Q: The target is Selenoprotein B glycine/betaine/sarcosine/D-proline reductase, from bacteria: MALSRKCVPFTPFDRELAKSSIAIVTAGGVHMKEQEPFNIADELGDLTFRIIPPDVDSKNLMVTHHHYDHSDADHDINVVFPIDVLRDLVEEGFVGGVARKHVGYMGYTMQLKAMYEGTAPEIANEIDRGSRADAVVLTGG

The starting binder is a nanobody, with both chains numbered sequentially as shown: QLQLVESGGGLVQAGGSMRLSCAASRNIRLYVMGWHRQAPGKQRELVAKILIDYSSYADSVKGRFTISRDNTKNTVYLQMNSLKVEDTAVYYCAARSLSSGRKYWGQGTQVTVSS

Backbone model:
């Protein structure tokens, strides 16, 4: 079920991948440069997320996070948000499409219950609502 | 688009209690609601925040202040107990949209703790 920089076909739901839309959800603090950055000054963490459109230019994405080494992602966002890889797989016929919504959030928080019972369900609702996603790729930082 | 109006501030003696209220112009379920404060000559600082029923606090107020909310009234409260002179500040209600991180602020309410 995971897309990676290795560009390996995924098999977890095994059939109809070539007819499936895929959404990316990253805990790596990814957002568009014009979107509000995650609050790294708050020791308790940032519970918010950002919706990223399917046609985003990967050069307009950035990371705001202070709890992992994101130097590789700063050079190539596909390390944590493999949108260009997903597009290549769609063009090559291995994946049916890029879903209509993708999500970045900051996976670090001292408020784990708020994350699991507030933020994560709402991320799931946003992906399900108005999206044609058949599967989700989860990435970390 | 989201409007926040604070009330309940005023003068209180050290050791006393006070409850602040923040009325929101719409449903607050999908917002991280919070209270910040700004003492004269200091930067605004986070006091408490709440998402759904899960709250967190700055170390300086932990055990003394309680944030809560009533979704039926679209209102957030800050119960402040064991007040100290250093709690004197303008207190601001804040909201952050869960899906965008966009911030909204109230106009603030003065809390003055006298010795």
């Amino acid at each position: 079920m995971a897309l990676s920089r290795k560009c390996v076909p995924f098999t977890p739901f095994d059939r109809e991948l070539a007819k499936s839309s895929i959404a990316i959800v990253t805990a790596g603090g990814v957002h568009m440069k014009e979107q509000e950055p995650f609050n790294i000054a708050d020791e308790l963490g940032d519970l918010t997320f950002r919706i990223i459109p399917p046609d985003v230019d990967s050069k307009n994405l950035m990371v705001t996070h202070h709890h992992y080494d994101h130097s590789d992602a700063d050079h190539d966002i596909n390390v944590v948000f493999p949108i260009d890889v997903l597009r290549d797989l769609v063009e090559e016929g291995f994946v049916g499409g890029v879903a209509r919504k993708h999500v970045g959030y900051m996976g670090y928080t001292m408020q784990l219950k708020a994350m699991y019972e507030g933020t994560a369900p709402e991320i799931a609702n946003e992906i399900d609502r108005g999206s044609r996603a058949d599967a989700v790729v989860l990435t970390g930082g | 688009q989201l409007q926040l109006v604070e009330s309940g501030g005023g003068l209180v003696q050290a050791g006393g209690s006070m409850r602040l209220s923040c009325a929101a112009s719409r449903n607050i379920r999908l917002y991280v609601m919070g209270w910040h404060r700004q003492a004269p000559g200091k930067q605004r600082e986070l006091v408490a925040k709440i998402l759904i029923d899960y709250s967190s606090y700055a170390d300086s107020v932990k055990g003394r202040f309680t944030i809560s909310r009533d979704n039926t009234k679209n209102t957030v409260y800050l119960q402040m107990n064991s007040l100290k002179v250093e709690d004197t500040a303008v207190y601001y209600c804040a909201a952050r949209s869960l899906s965008s991180g966009r911030k909204y602020w109230g106009q603030g309410t003065q809390v003055t703790v006298s010795s």

A: No experimental data stand behind these structures and outcomes; all are computed predictions.

Q: The first trial is Lys103→His, where the binder's lysine forms a salt bridge with target Glu36. Is it predicted to be a help, a hindrance, or neither?

A: Neither, really. Histidine only grazes Glu36, which suggests the bridge adds little. The starting design remains the running best.

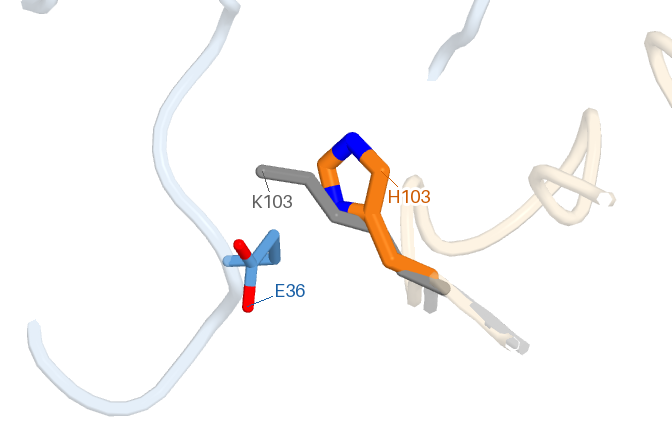
Lys103→His beside target Glu36, with the old side chain gray, the new one orange and the target blue. Throughout, dashed lines are the polar contacts of just the one model drawn; a bond that most other predictions lack is treated as absent in the text.

Q: Binder Leu98, in CDR3, rests against target Phe49 and Glu122 and shares a backbone hydrogen bond with Phe49. How does Leu98→Asn alter the modelled interaction?

A: It is greatly diminished, and the mutation is dropped. No reliable binding arrangement emerges. A polar amide probably substitutes poorly for leucine against the aromatic ring.

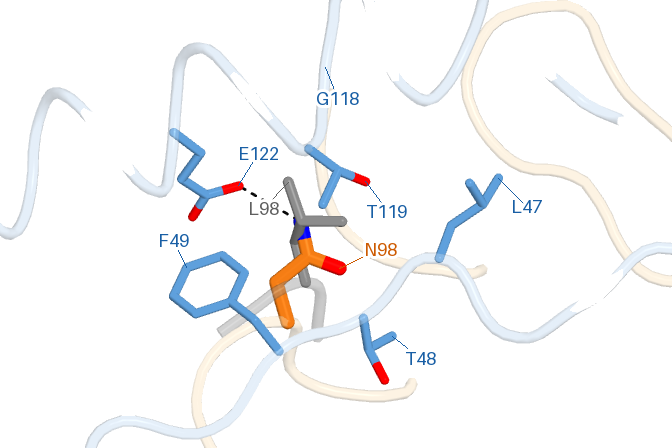
Leu98→Asn near target Phe49, Thr119 and Glu122.

Q: Binder Leu30, like Leu98, lies against target Glu122. Does Leu30→Asp + Leu98→Ile hurt or help predicted binding?

A: It hurts, so both leucines stay. Ile98 keeps the old contacts and adds target Thr119, but Asp30 puts a negative charge beside Glu122. Repulsion is a plausible cause, though neither mutation is tested alone.

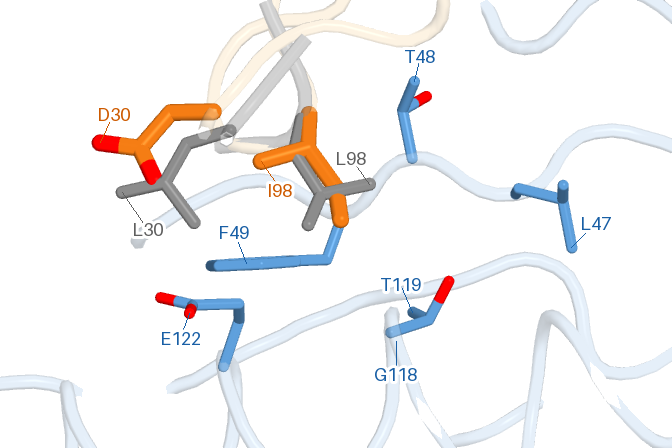
Leu30→Asp + Leu98→Ile near target Phe49, Thr119 and Glu122.

Q: Leu30→Val + Gly101→Asn changes that Glu122 contact and a binder glycine skimming target Glu36, Thr48 and Arg50. Does computed binding weaken or strengthen?

A: It weakens sharply, and neither is kept. The binder cannot be placed with confidence. The loop may need glycine's small size or flexibility, although the shorter valine could also contribute.

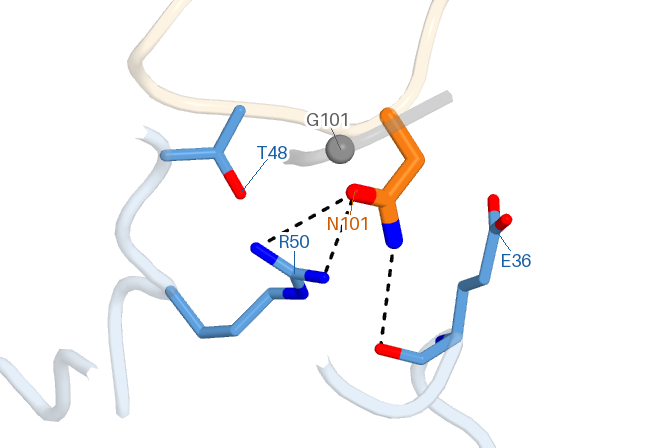
Gly101→Asn near target Glu36, Thr48 and Arg50.

Q: Binder Arg29 has no stable target contact, while Arg96 forms a salt bridge with target Asp46, leans on Thr48 and sits near the like-charged Arg50. What consequence is expected from Arg29→Ile + Arg96→His?

A: Predicted binding becomes weaker, so the pair is discarded. Ile29 likewise finds no steady partner, and His96 only brushes Thr48. Both an attraction and a repulsion disappear, so the contacts leave the cause unclear.

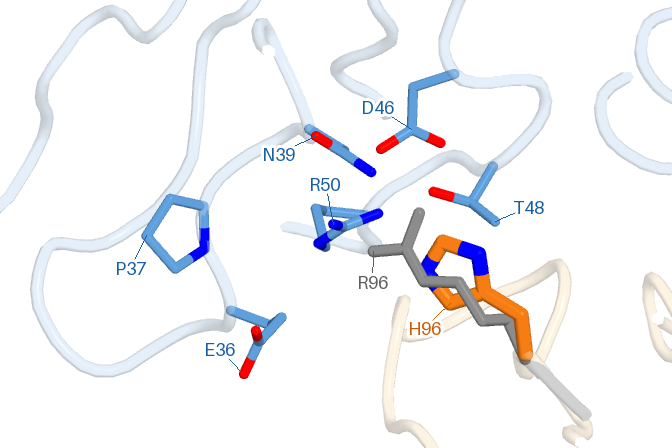
Arg96→His near target Asp46, Thr48 and Arg50.

Q: Binder Lys49 forms a salt bridge with target Asp42, touches Leu44, and hydrogen-bonds to Gln111 and the Gly45 backbone. Binder Ser56 also touches and hydrogen-bonds to Gln111. What is the predicted verdict on Lys49→Asn + Ser56→Ala?

A: A help, and this becomes the running best. Asn49 retains a hydrogen bond to Gln111, Ala56 still lies against it, and binder Val32 now meets target Leu47. Smaller, uncharged residues may fit more easily and cost less to remove from water, but the credit belongs to the pair.

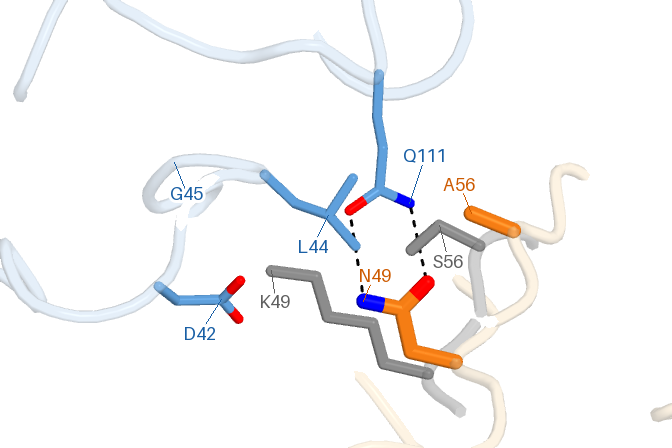
Lys49→Asn + Ser56→Ala near target Asp42, Leu44, Gly45 and Gln111.

Q: Binder Ser100 hydrogen-bonds through its backbone to target Phe49 and Arg50. How does Ser100→Thr affect the computed interaction?

A: It leaves it essentially unaltered, so serine stays. Threonine keeps the Arg50 bond and loses the Phe49 one, apparently at little cost.

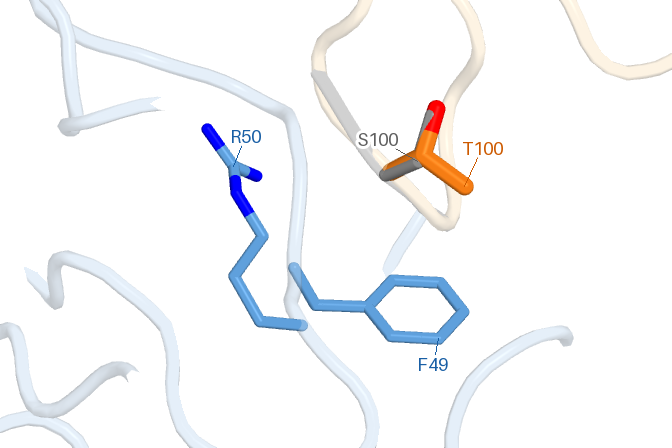
Ser100→Thr beside target Phe49 and Arg50.

Q: Binder Tyr54 lies along target Lys113, Ala114 and Glu117 in a helix, and binder Leu98 against Phe49 and Glu122. Is Tyr54→Leu + Leu98→Ile expected to hurt or help?

A: It hurts predicted binding, and neither is carried forward. Both positions keep their partners and Ile98 adds target Thr119, but binder Leu51 loses Ala114. A poorer fit along the helix is possible, with either mutation responsible.

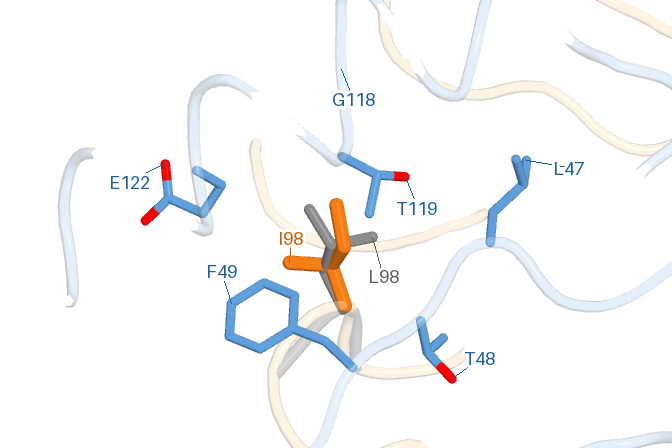
Leu98→Ile near target Phe49, Thr119 and Glu122.

Q: Arg96→Leu + Gly101→Phe replaces the binder's bridge to target Asp46 and its glycine skimming Glu36, Thr48, Phe49 and Arg50. Does modelled binding weaken or strengthen?

A: It weakens greatly, leaving the running best in place. There is no trustworthy structure to inspect. A bulky ring may not fit where glycine sits, though Leu96 could share the blame.

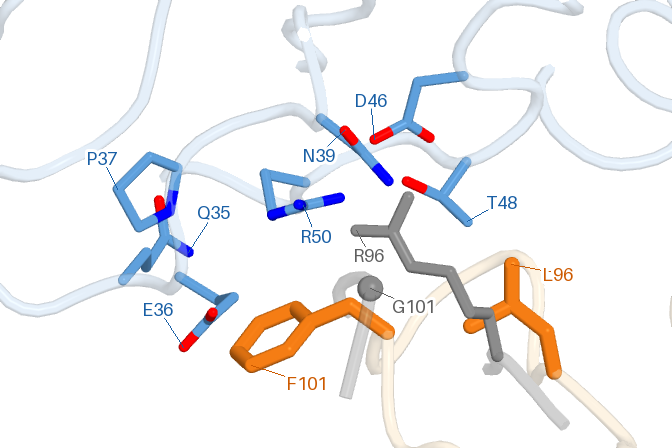
Arg96→Leu + Gly101→Phe near target Glu36, Asp46, Thr48 and Arg50.

Q: Binder Leu98 and Ser99 both rest on target Phe49. What does Leu98→Ile + Ser99→Arg do to predicted binding?

A: Very little, so the pair is not kept. Ile98 holds the old contacts and adds target Thr48. Arg99 stays on Phe49 and forms a salt bridge with target Glu126, but approaches the target's positive Lys101. Binder Arg96 gains a hydrogen bond to the backbone of target Pro37, while Ser100 loses its bond to Phe49. Gains and losses may cancel.

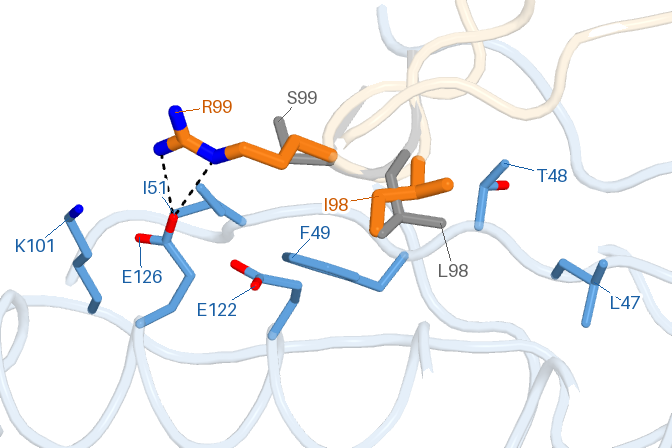
Leu98→Ile + Ser99→Arg near target Phe49, Lys101 and Glu126.

Q: Leu30→His + Gly101→Gln changes the binder's leucine on target Glu122 and its glycine near Glu36 and Arg50. Do the predictions call it a help or a hindrance?

A: A large hindrance, and both are dropped. His30 hydrogen-bonds to Glu122, while Gln101 touches target Gln35 and Arg50 and bonds to the Glu36 backbone. Binder Ala56 gains target Leu44, and Arg96 bridges to Glu36. However, binder Asp59 nears the like-charged target Glu43, and Ser100 loses both backbone bonds. The new contacts may come at the price of displacing CDR3.

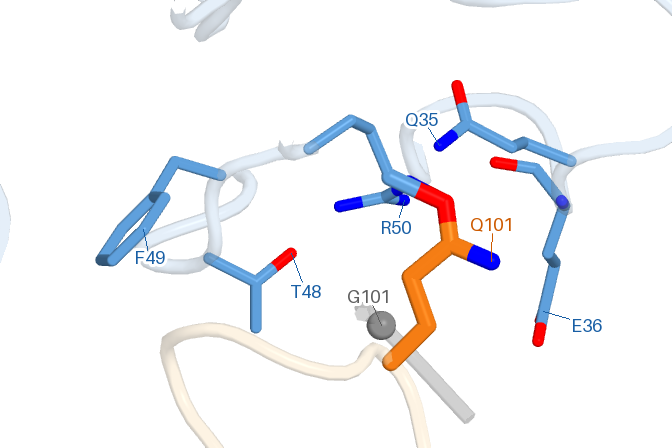
Gly101→Gln near target Gln35, Glu36 and Arg50.

Q: Binder Arg96 pairs with target Asp46 near Arg50 and rests on Thr48, which binder Ser97 just grazes. How does Arg96→Thr + Ser97→Gln alter the predicted interaction?

A: It is enhanced, giving a new running best. Both new residues only brush Thr48. Relief of repulsion from Arg50 might contribute, but the histidine and leucine pairings also remove this arginine and fare worse, so the contacts do not explain the gain.

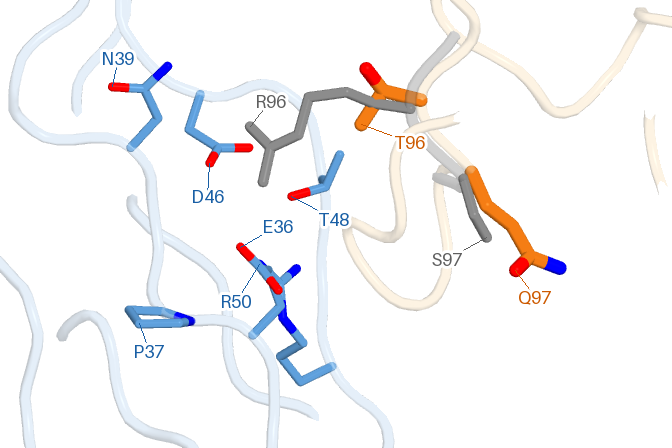
Arg96→Thr + Ser97→Gln near target Asp46, Thr48 and Arg50.

Q: Tyr54→Pro removes the binder's aromatic ring from target Lys113, Ala114 and Glu117. Does that hurt or help computed binding?

A: It helps, and joins the running best. Pro54 makes no lasting contact, but binder Ile52 now meets target Gly118, and binder Asp53 forms a salt bridge with Lys113. Proline may reshape CDR2 favorably, even though Asp53 nears the negative Glu117 and binder Leu51 leaves target Leu47.

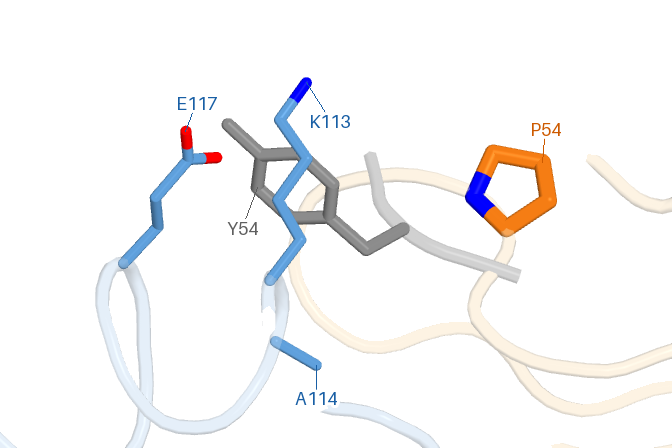
Tyr54→Pro beside target Lys113, Ala114 and Glu117.

Q: Binder Val32 touches target Leu47, and binder Leu51 sits against Ala114 and Gly118. Does Val32→Trp + Leu51→Val weaken or strengthen predicted binding?

A: It weakens it severely, so neither is kept. Trp32 reaches target Asp46 as well as Leu47, while Val51 retains only Ala114. Binder Asp53 escapes target Glu117, but Ala56 and Leu98 lose their packing against target Gln111 and Phe49, respectively. Tryptophan may wedge the surfaces apart while valine falls short.

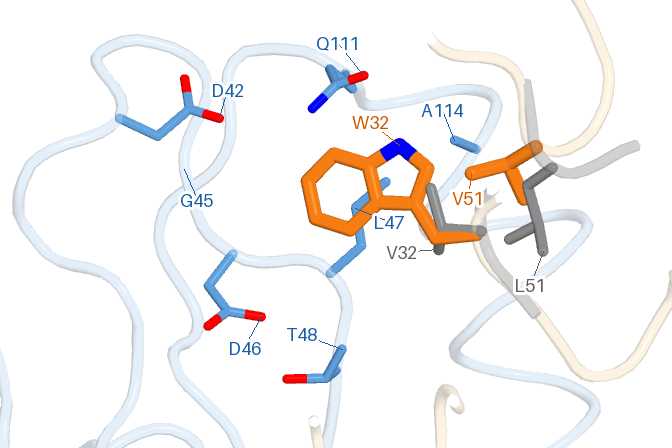
Val32→Trp + Leu51→Val near target Asp46, Leu47, Gln111 and Ala114.

Q: Binder Asn49 hydrogen-bonds to target Gln111, and binder Leu98 contacts Phe49 and Glu122. What consequence does Asn49→His + Leu98→Pro have?

A: Modelled binding becomes far weaker, with no dependable placement, and the pair is dropped. Proline lacks a backbone amide hydrogen and may disrupt pairing with Phe49, though His49 could also matter.

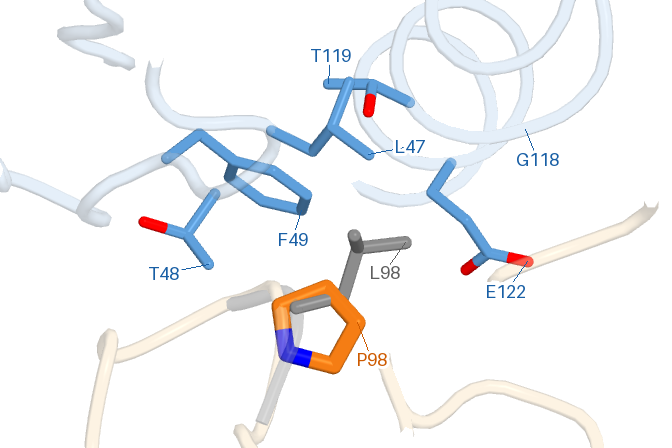
Leu98→Pro near target Thr48, Phe49 and Glu122.

Q: Which design comes out best overall?

A: The one carrying Lys49→Asn + Tyr54→Pro + Ser56→Ala + Arg96→Thr + Ser97→Gln. It is predicted to bind far better than the start, with a confidently modelled interface.

Its sequence is: QLQLVESGGGLVQAGGSMRLSCAASRNIRLYVMGWHRQAPGKQRELVANILIDPSAYADSVKGRFTISRDNTKNTVYLQMNSLKVEDTAVYYCAATQLSSGRKYWGQGTQVTVSS

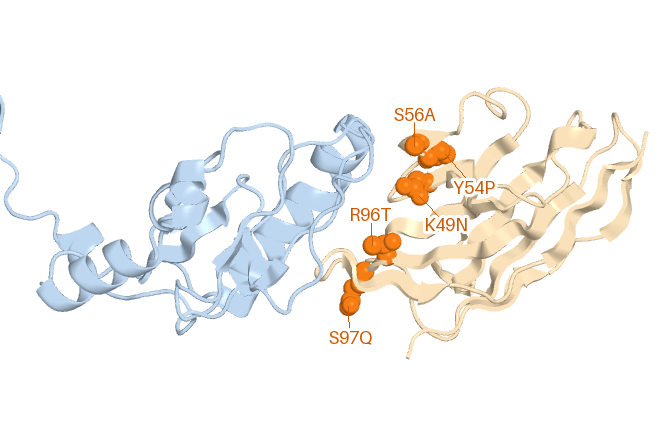
The final complex, with the target pale blue, the binder pale orange and side chains that differ from the start as orange spheres.

Q: What does this target want from a binder?

A: The predictions favor backbone hydrogen bonds from binder positions 98 and 100 to target Phe49 and Arg50, with hydrophobic Leu98 on Phe49 and Leu30 against Glu122. Isoleucine at 98 is tolerated in only one pairing. Around target Gln111, they favor compact, neutral Asn49 and Ala56 together. Along the target helix, binder Leu51 and Ile52 supply nonpolar packing at Ala114 and Gly118, while Asp53 meets Lys113, probably positioned by Pro54. Binder Val32 covers target Leu47, and the uncharged polar pair Thr96 and Gln97 is favored despite scant contact.

They disfavor asparagine at binder position 98 and, on evidence from paired mutations only, proline there, replacing Leu30 or Gly101, and enlarging Val32 while shortening Leu51. Preserving the overall fit appears to matter more than adding contacts or keeping every salt bridge.